Nanobody variants against a bacterial YdhG-like domain-containing protein

Target sequence: MTADEVDAYLALLEEPKKSTLEALRRSILEVVPDAQECISYGMPAFRVGGKVVAGFAAFTNHLAYLPHSGTVLADLGDALEDYEHTSGSLHFAVDQPLPDELVRRLVEAKLARLG

Starting nanobody: QVQLQESGGGLVQPGSSLRLSCAASGFTFSTYYMHWVRQAPGKGPEWVSIIDPSSGLINYATSVKGRFSISRDNPSKTLYLQMNSLRPEDSAVYYCARDKGLDLDLEEDFNDENYRGQGTQVTVSS

The site on the YdhG-like protein is mostly loops and adjoining strands. Target Tyr41 is surrounded by nanobody His35, Trp47, Ile50 and Leu102. CDR2 also covers target Gly42, Met43 and Phe59, while CDR3 reaches target Leu66, His68, Ser69 and Lys110. Numbering is sequential along each chain and follows no antibody scheme. All structures and effects on binding here are computed, not measured. Each mutant is built on and compared with the current lead, initially the starting nanobody.

Leu102→Arg changes a CDR3 residue that lies against target Tyr41, Met43, Leu66 and His68 and hydrogen-bonds to His68 through its backbone. The mutation is predicted to be strongly deleterious. No reliable complex emerges, plausibly because a long, charged side chain suits this largely nonpolar patch poorly.

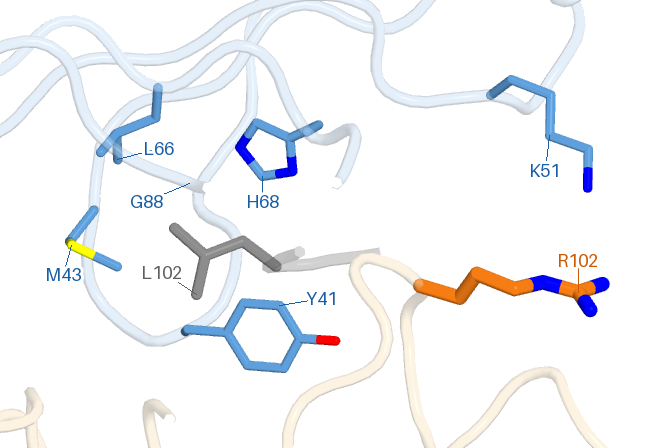
Leu102→Arg overlaid on the current lead's pose near target Tyr41, Met43 and His68, with the old side chain gray, the new one orange and target residues blue. Only one of the repeated predictions is pictured each time, with dashes for its possible hydrogen bonds; some don't hold up in repeat predictions, and the text doesn't count them.

Leu57→Tyr + Leu102→Gln + Leu104→Met replaces three leucines. Besides the Leu102 contacts, this involves Leu57's packing against target Met43 and Phe59 and Leu104's backbone hydrogen bond to target Tyr41. The mutant ranks far worse and cannot be placed with confidence. A polar amide at 102 may contribute, but the three effects cannot be separated.

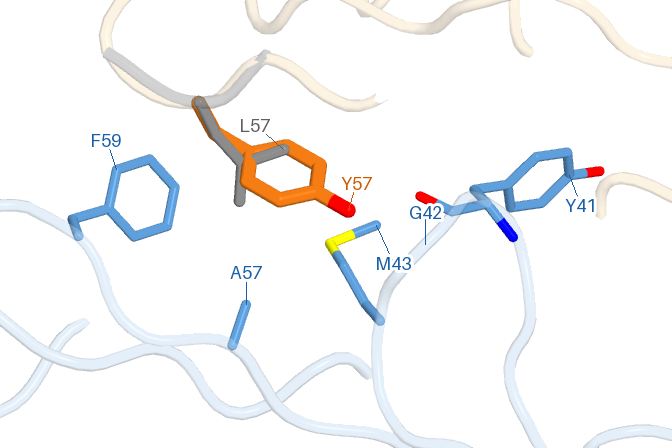
Leu57→Tyr superimposed on the current lead's pose, beside target Gly42, Met43 and Phe59.

Leu102→Trp puts an aromatic side chain where leucine meets target Tyr41, Met43, Leu66 and His68. It is expected to hurt, and the binding mode becomes uncertain. Hydrophobic character alone seems insufficient here, as the broad, rigid indole probably fits less well than leucine.

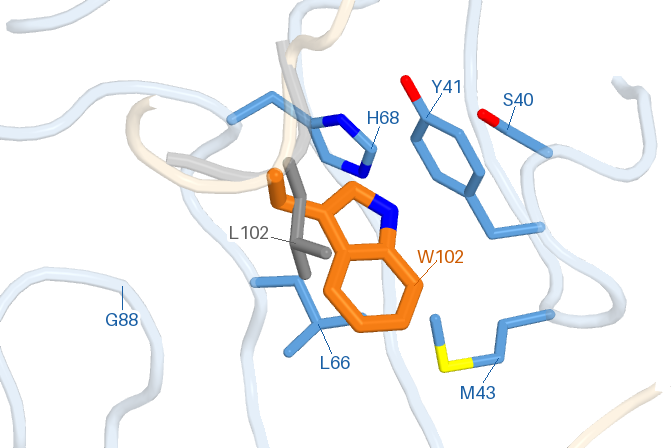
Leu102→Trp laid onto the current lead's pose, among target Tyr41, Met43, Leu66 and His68.

Ile50→Thr + Gly101→Thr + Leu102→Tyr alters the same leucine together with Ile50, which touches target Tyr41, and Gly101, which pairs backbone to backbone with target Ser69. This mutant ranks worse. Without a dependable structure, crowding at 102, a restricted backbone at 101 and reduced packing at 50 all remain possible causes.

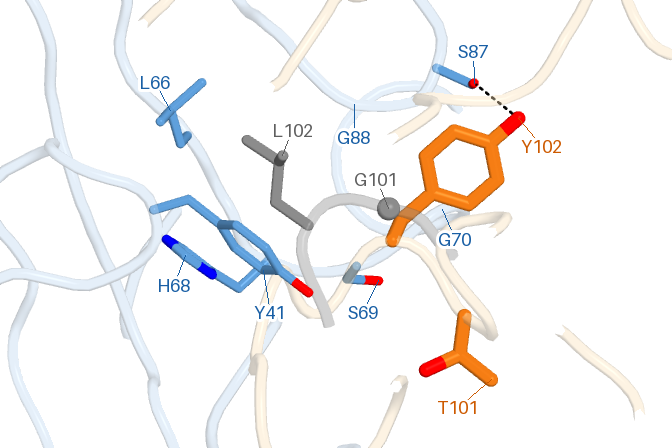
Leu102→Tyr and Gly101→Thr with target Tyr41, His68, Ser69 and Gly70.

In Tyr33→Leu + Asp52→Phe + Leu102→Tyr, the change at 102 accompanies two at lightly engaged positions: Tyr33 grazes target Phe59 and Ser89, and Asp52 grazes Phe59. The set is predicted to be deleterious and gives no trustworthy complex. Both tyrosine mutants are consistent with a ring fitting poorly at 102, though neither isolates it.

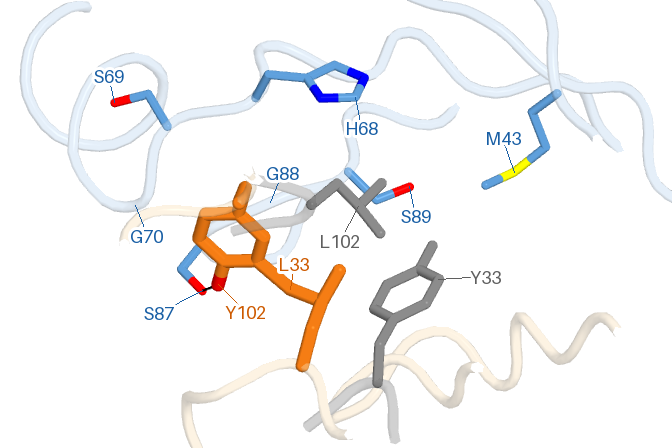
Leu102→Tyr and Tyr33→Leu near target Met43, His68, Gly88 and Ser89.

His35→Ile + Asp52→Tyr + Leu102→Gln replaces two residues that flank target Tyr41, plus the aspartate at the edge of target Phe59. It ranks worse, with its position on the target unresolved. Disturbed packing around Tyr41 is a reasonable guess, and the starting nanobody remains the current lead.

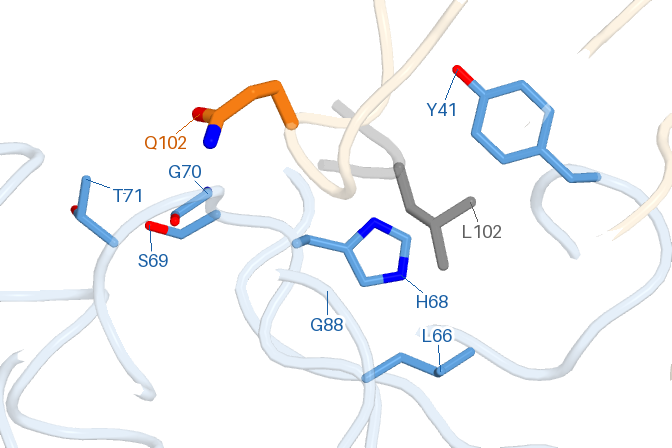
Leu102→Gln overlaid on the current lead's pose, with target Tyr41, Leu66 and His68.

Ile50→Met swaps a branched CDR2 side chain resting on target Tyr41 for a longer, flexible one. It is expected to help, and this mutant becomes the current lead. Met50 now packs against target Met43, and nanobody Glu108 gains a salt bridge to target Lys51. The benefit could come from the new nonpolar contact, the added charge pair in CDR3, or both.

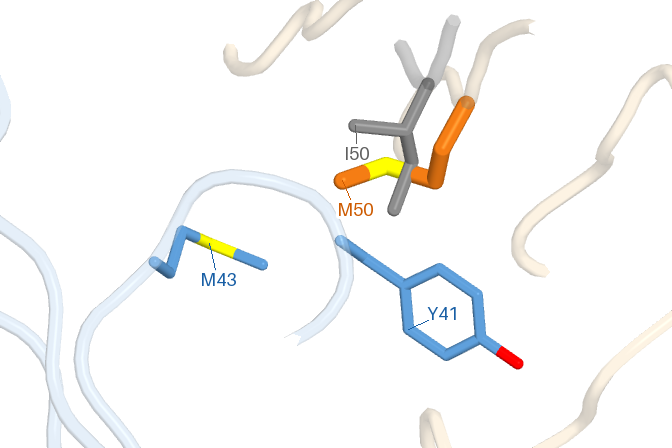
Ile50→Met beside target Tyr41 and Met43.

Asn59→His changes a CDR2 residue that hydrogen-bonds to the backbone of target Tyr41 and sits against Gly42. The mutant ranks far worse, and no credible pose is found. Asparagine's small amide probably meets this target loop with a geometry that an imidazole ring cannot reproduce.

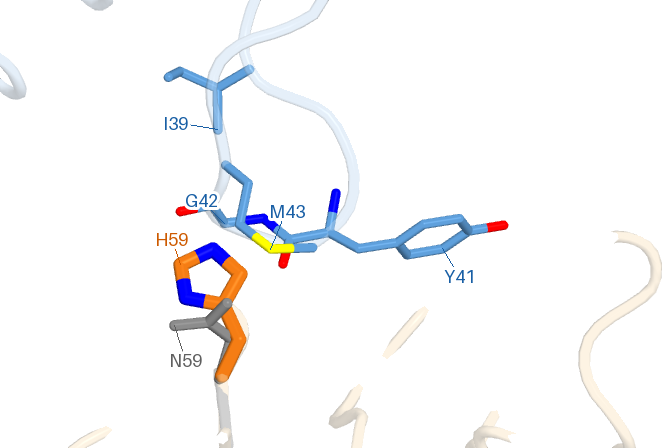
Asn59→His superimposed on the current lead's pose, next to target Tyr41, Gly42 and Met43.

Tyr33→Asp + Asn59→Gln + Asp105→Tyr lengthens that same amide. It also replaces Tyr33, now skimming target Leu66, Gly88 and Ser89, and Asp105, which forms a salt bridge with target Lys51. The combination is expected to hurt badly and leaves the complex ill defined. Glutamine may overshoot the backbone hydrogen bond, although the other mutations could matter as much.

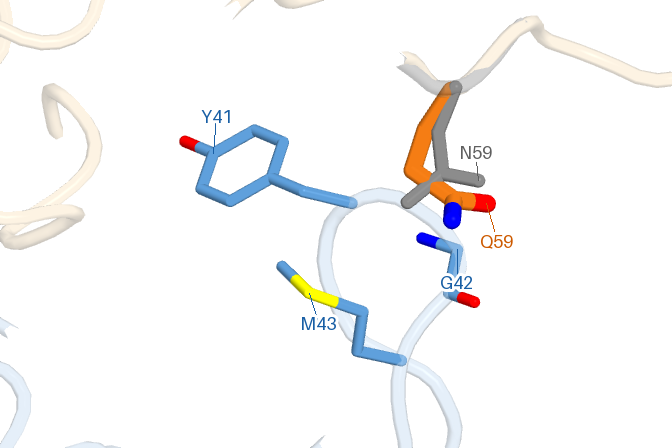
Asn59→Gln laid onto the current lead's pose at target Tyr41, Gly42 and Met43.

Thr31→Asp + Met50→Ile + Asp109→Leu involves a threonine just reaching target Ser87, the methionine on target Met43, and an aspartate with no lasting contact. It is predicted to be beneficial, and all three mutations are carried forward. Asp31 stays in light contact with Ser87, Ile50 returns to target Tyr41, and Leu109 brushes that tyrosine. The backbones of nanobody Asp103 and Leu106 gain hydrogen bonds to target Lys51 and Tyr41, respectively. Meanwhile Leu102 loses its packing with target Leu66, Asp103 its packing with target His68, and Asp105 its salt bridge. Since methionine outranks isoleucine when 50 alone changes, the gain likely comes from 31, 109 or both, perhaps through a resettling of CDR3.

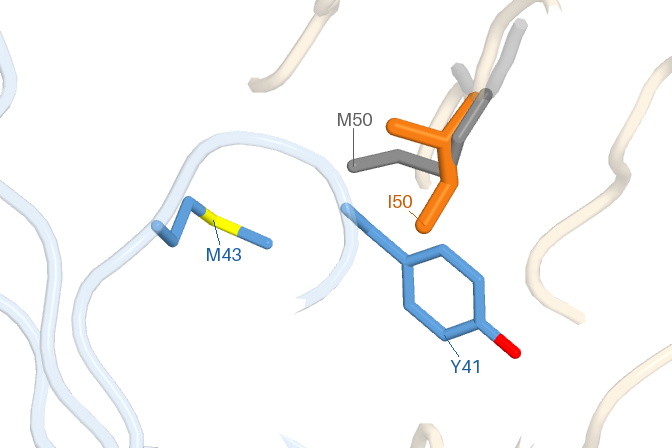
Met50→Ile with target Tyr41 and Met43.

Ile50→Val + Gly56→Glu + Lys100→Glu shortens the side chain on target Tyr41 and adds two acids. Gly56 has no stable partner, while Lys100 shares a backbone hydrogen bond with target Gly70. The mutant ranks better and becomes the current lead. Glu100 keeps that bond and also packs against Gly70, Glu56 lightly meets target Phe59, His62 and His91, and Val50 only grazes Tyr41. A closer fit at Gly70, or more negative charge near a site bearing lysines and histidines, may help, but no single mutation can be credited.

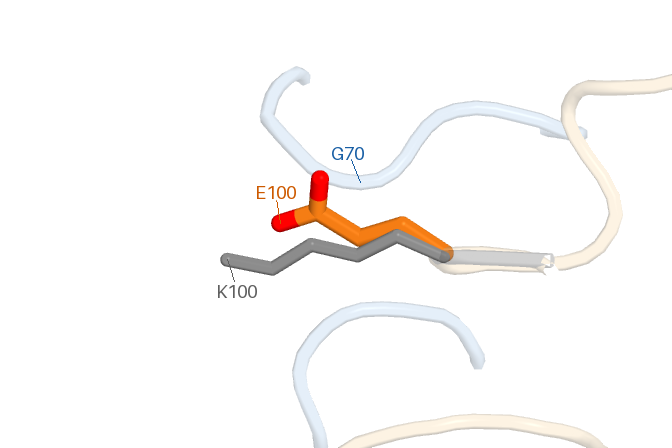
Lys100→Glu beside target Gly70.

Glu56→Asp + Asn111→Glu + Glu113→Pro shortens the acid near target Phe59, His62 and His91 and changes two CDR3 residues that lack steady contacts. It is predicted to be deleterious. Asp56 packs against target Phe59 and Thr60 and hydrogen-bonds to Thr60, while nanobody Tyr33 and Asp52 gain contacts with target Ser89 and Phe59, respectively. However, Glu100 loses its hold on target Gly70, and the backbone hydrogen bond that Asp31 makes to target Ser87 in the current lead disappears. These losses may outweigh the gains, or proline may strain CDR3.

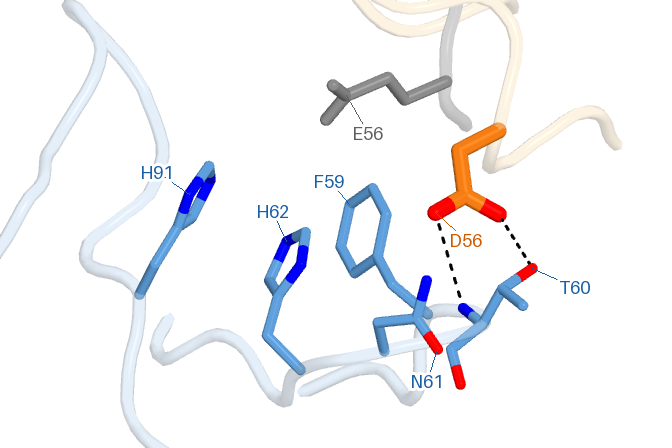
Glu56→Asp near target Phe59, Thr60, His62 and His91.

Tyr33→Asn + Asp99→Gln + Leu109→Met replaces a ring that now rests on target Gly88 and two residues at the fringe of target Tyr41. The mutant ranks far worse. There is no reliable complex to explain why, although every mutant lacking Tyr33 fares poorly, always with other mutations present.

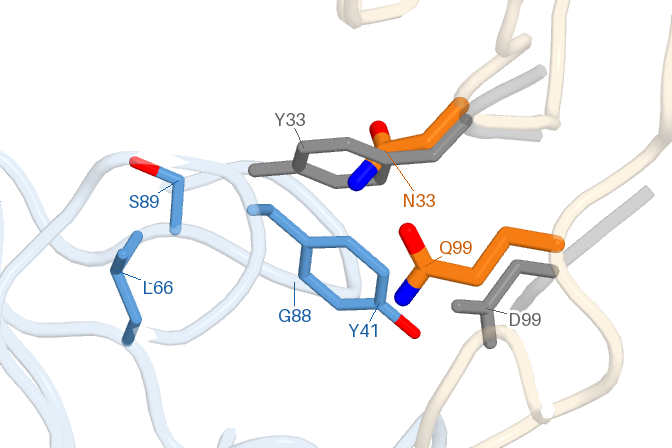
Tyr33→Asn and Asp99→Gln with target Tyr41, Leu66, Gly88 and Ser89.

Leu57→Trp + Asn59→Phe + Glu108→Thr changes the leucine on target Met43 and Phe59, the amide bonded to target Tyr41, and the acid paired with target Lys51. It is expected to hurt severely. Trp57 keeps the leucine's contacts and adds target Gly42, and the new phenylalanine lies against Tyr41 and Gly42. Yet the amide's hydrogen bond and the salt bridge are gone, as are backbone hydrogen bonds from nanobody Asp31, Glu100 and Leu106. Extra aromatic packing apparently cannot replace this polar network.

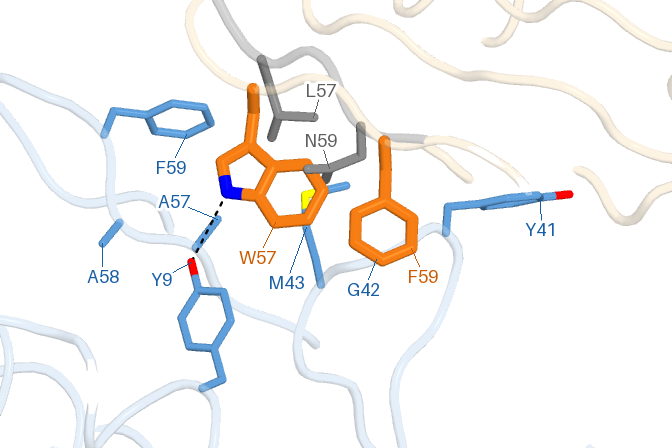
Leu57→Trp and Asn59→Phe among target Tyr41, Gly42, Met43 and Phe59.

Glu56→Asp + Leu106→Ile + Leu109→Tyr alters the acid near target Phe59 and two leucines by target Tyr41: Leu106 bonds to it through its backbone, and Leu109 brushes it. The set is predicted to be strongly deleterious. Ile106 loses the hydrogen bond, Tyr109 makes no lasting contact, and Asp31 loses its bond to target Ser87. Nanobody Asp56, Leu102 and Asp103 gain packing against target Phe59, Leu66 and His68, respectively. Branching near the backbone at 106 may distort CDR3, though Asp56 is also suspect, since both mutants carrying it lose the Ser87 bond.

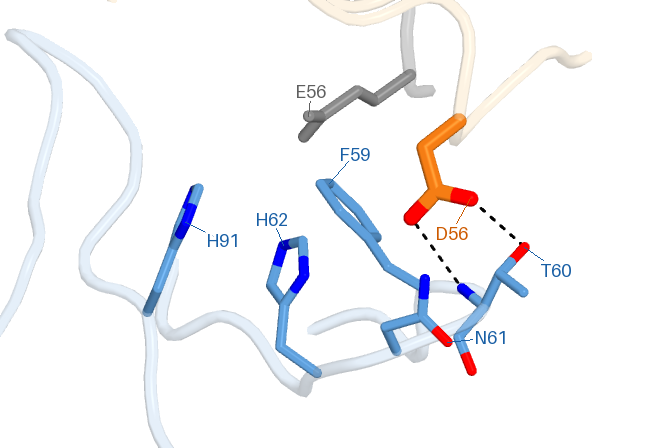
Glu56→Asp alongside target Phe59, Thr60, Asn61 and His62.

The best design overall ranks far better than the start and differs from it by Thr31→Asp + Ile50→Val + Gly56→Glu + Lys100→Glu + Asp109→Leu. Its interface is predicted with confidence.

Final nanobody: QVQLQESGGGLVQPGSSLRLSCAASGFTFSDYYMHWVRQAPGKGPEWVSVIDPSSELINYATSVKGRFSISRDNPSKTLYLQMNSLRPEDSAVYYCARDEGLDLDLEELFNDENYRGQGTQVTVSS

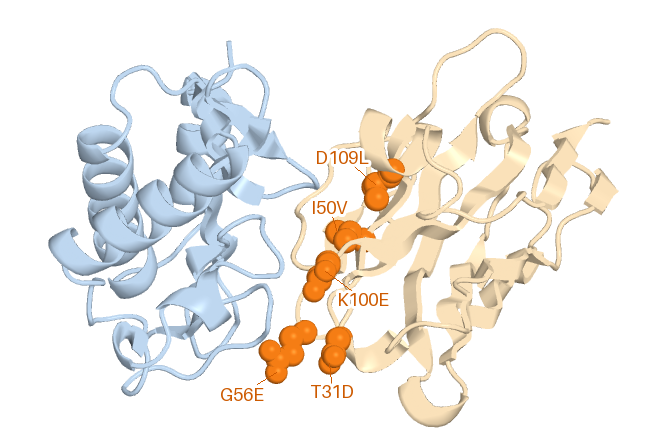
The whole final complex, with the target pale blue, the nanobody pale orange and side chains that differ from the start as orange spheres.

The predictions favor a binder that encloses target Tyr41 with His35, Trp47 and Leu102 and hydrogen-bonds to it through Asn59 and the backbones of Leu104 and Leu106. The clearest preferences are leucine at 102 and asparagine at 59, where every replacement tried belongs to a lower-ranking mutant. Position 50 accommodates methionine, isoleucine or valine, depending on the background.

Around this core, the favored design keeps Leu57 on target Met43 and Phe59, Tyr33 on target Gly88, and backbone hydrogen bonds from positions 31, 100 and 101 to target Ser87, Gly70 and Ser69. Acids at 103 and 108 pair with target Lys110 and Lys51. These preferences, like that for glutamate at 56 and 100, rest on modelled contacts and combined mutations. The predictions argue against charged, polar or aromatic side chains at 102, larger ones at 59, and extra packing gained at the cost of the backbone hydrogen bonds.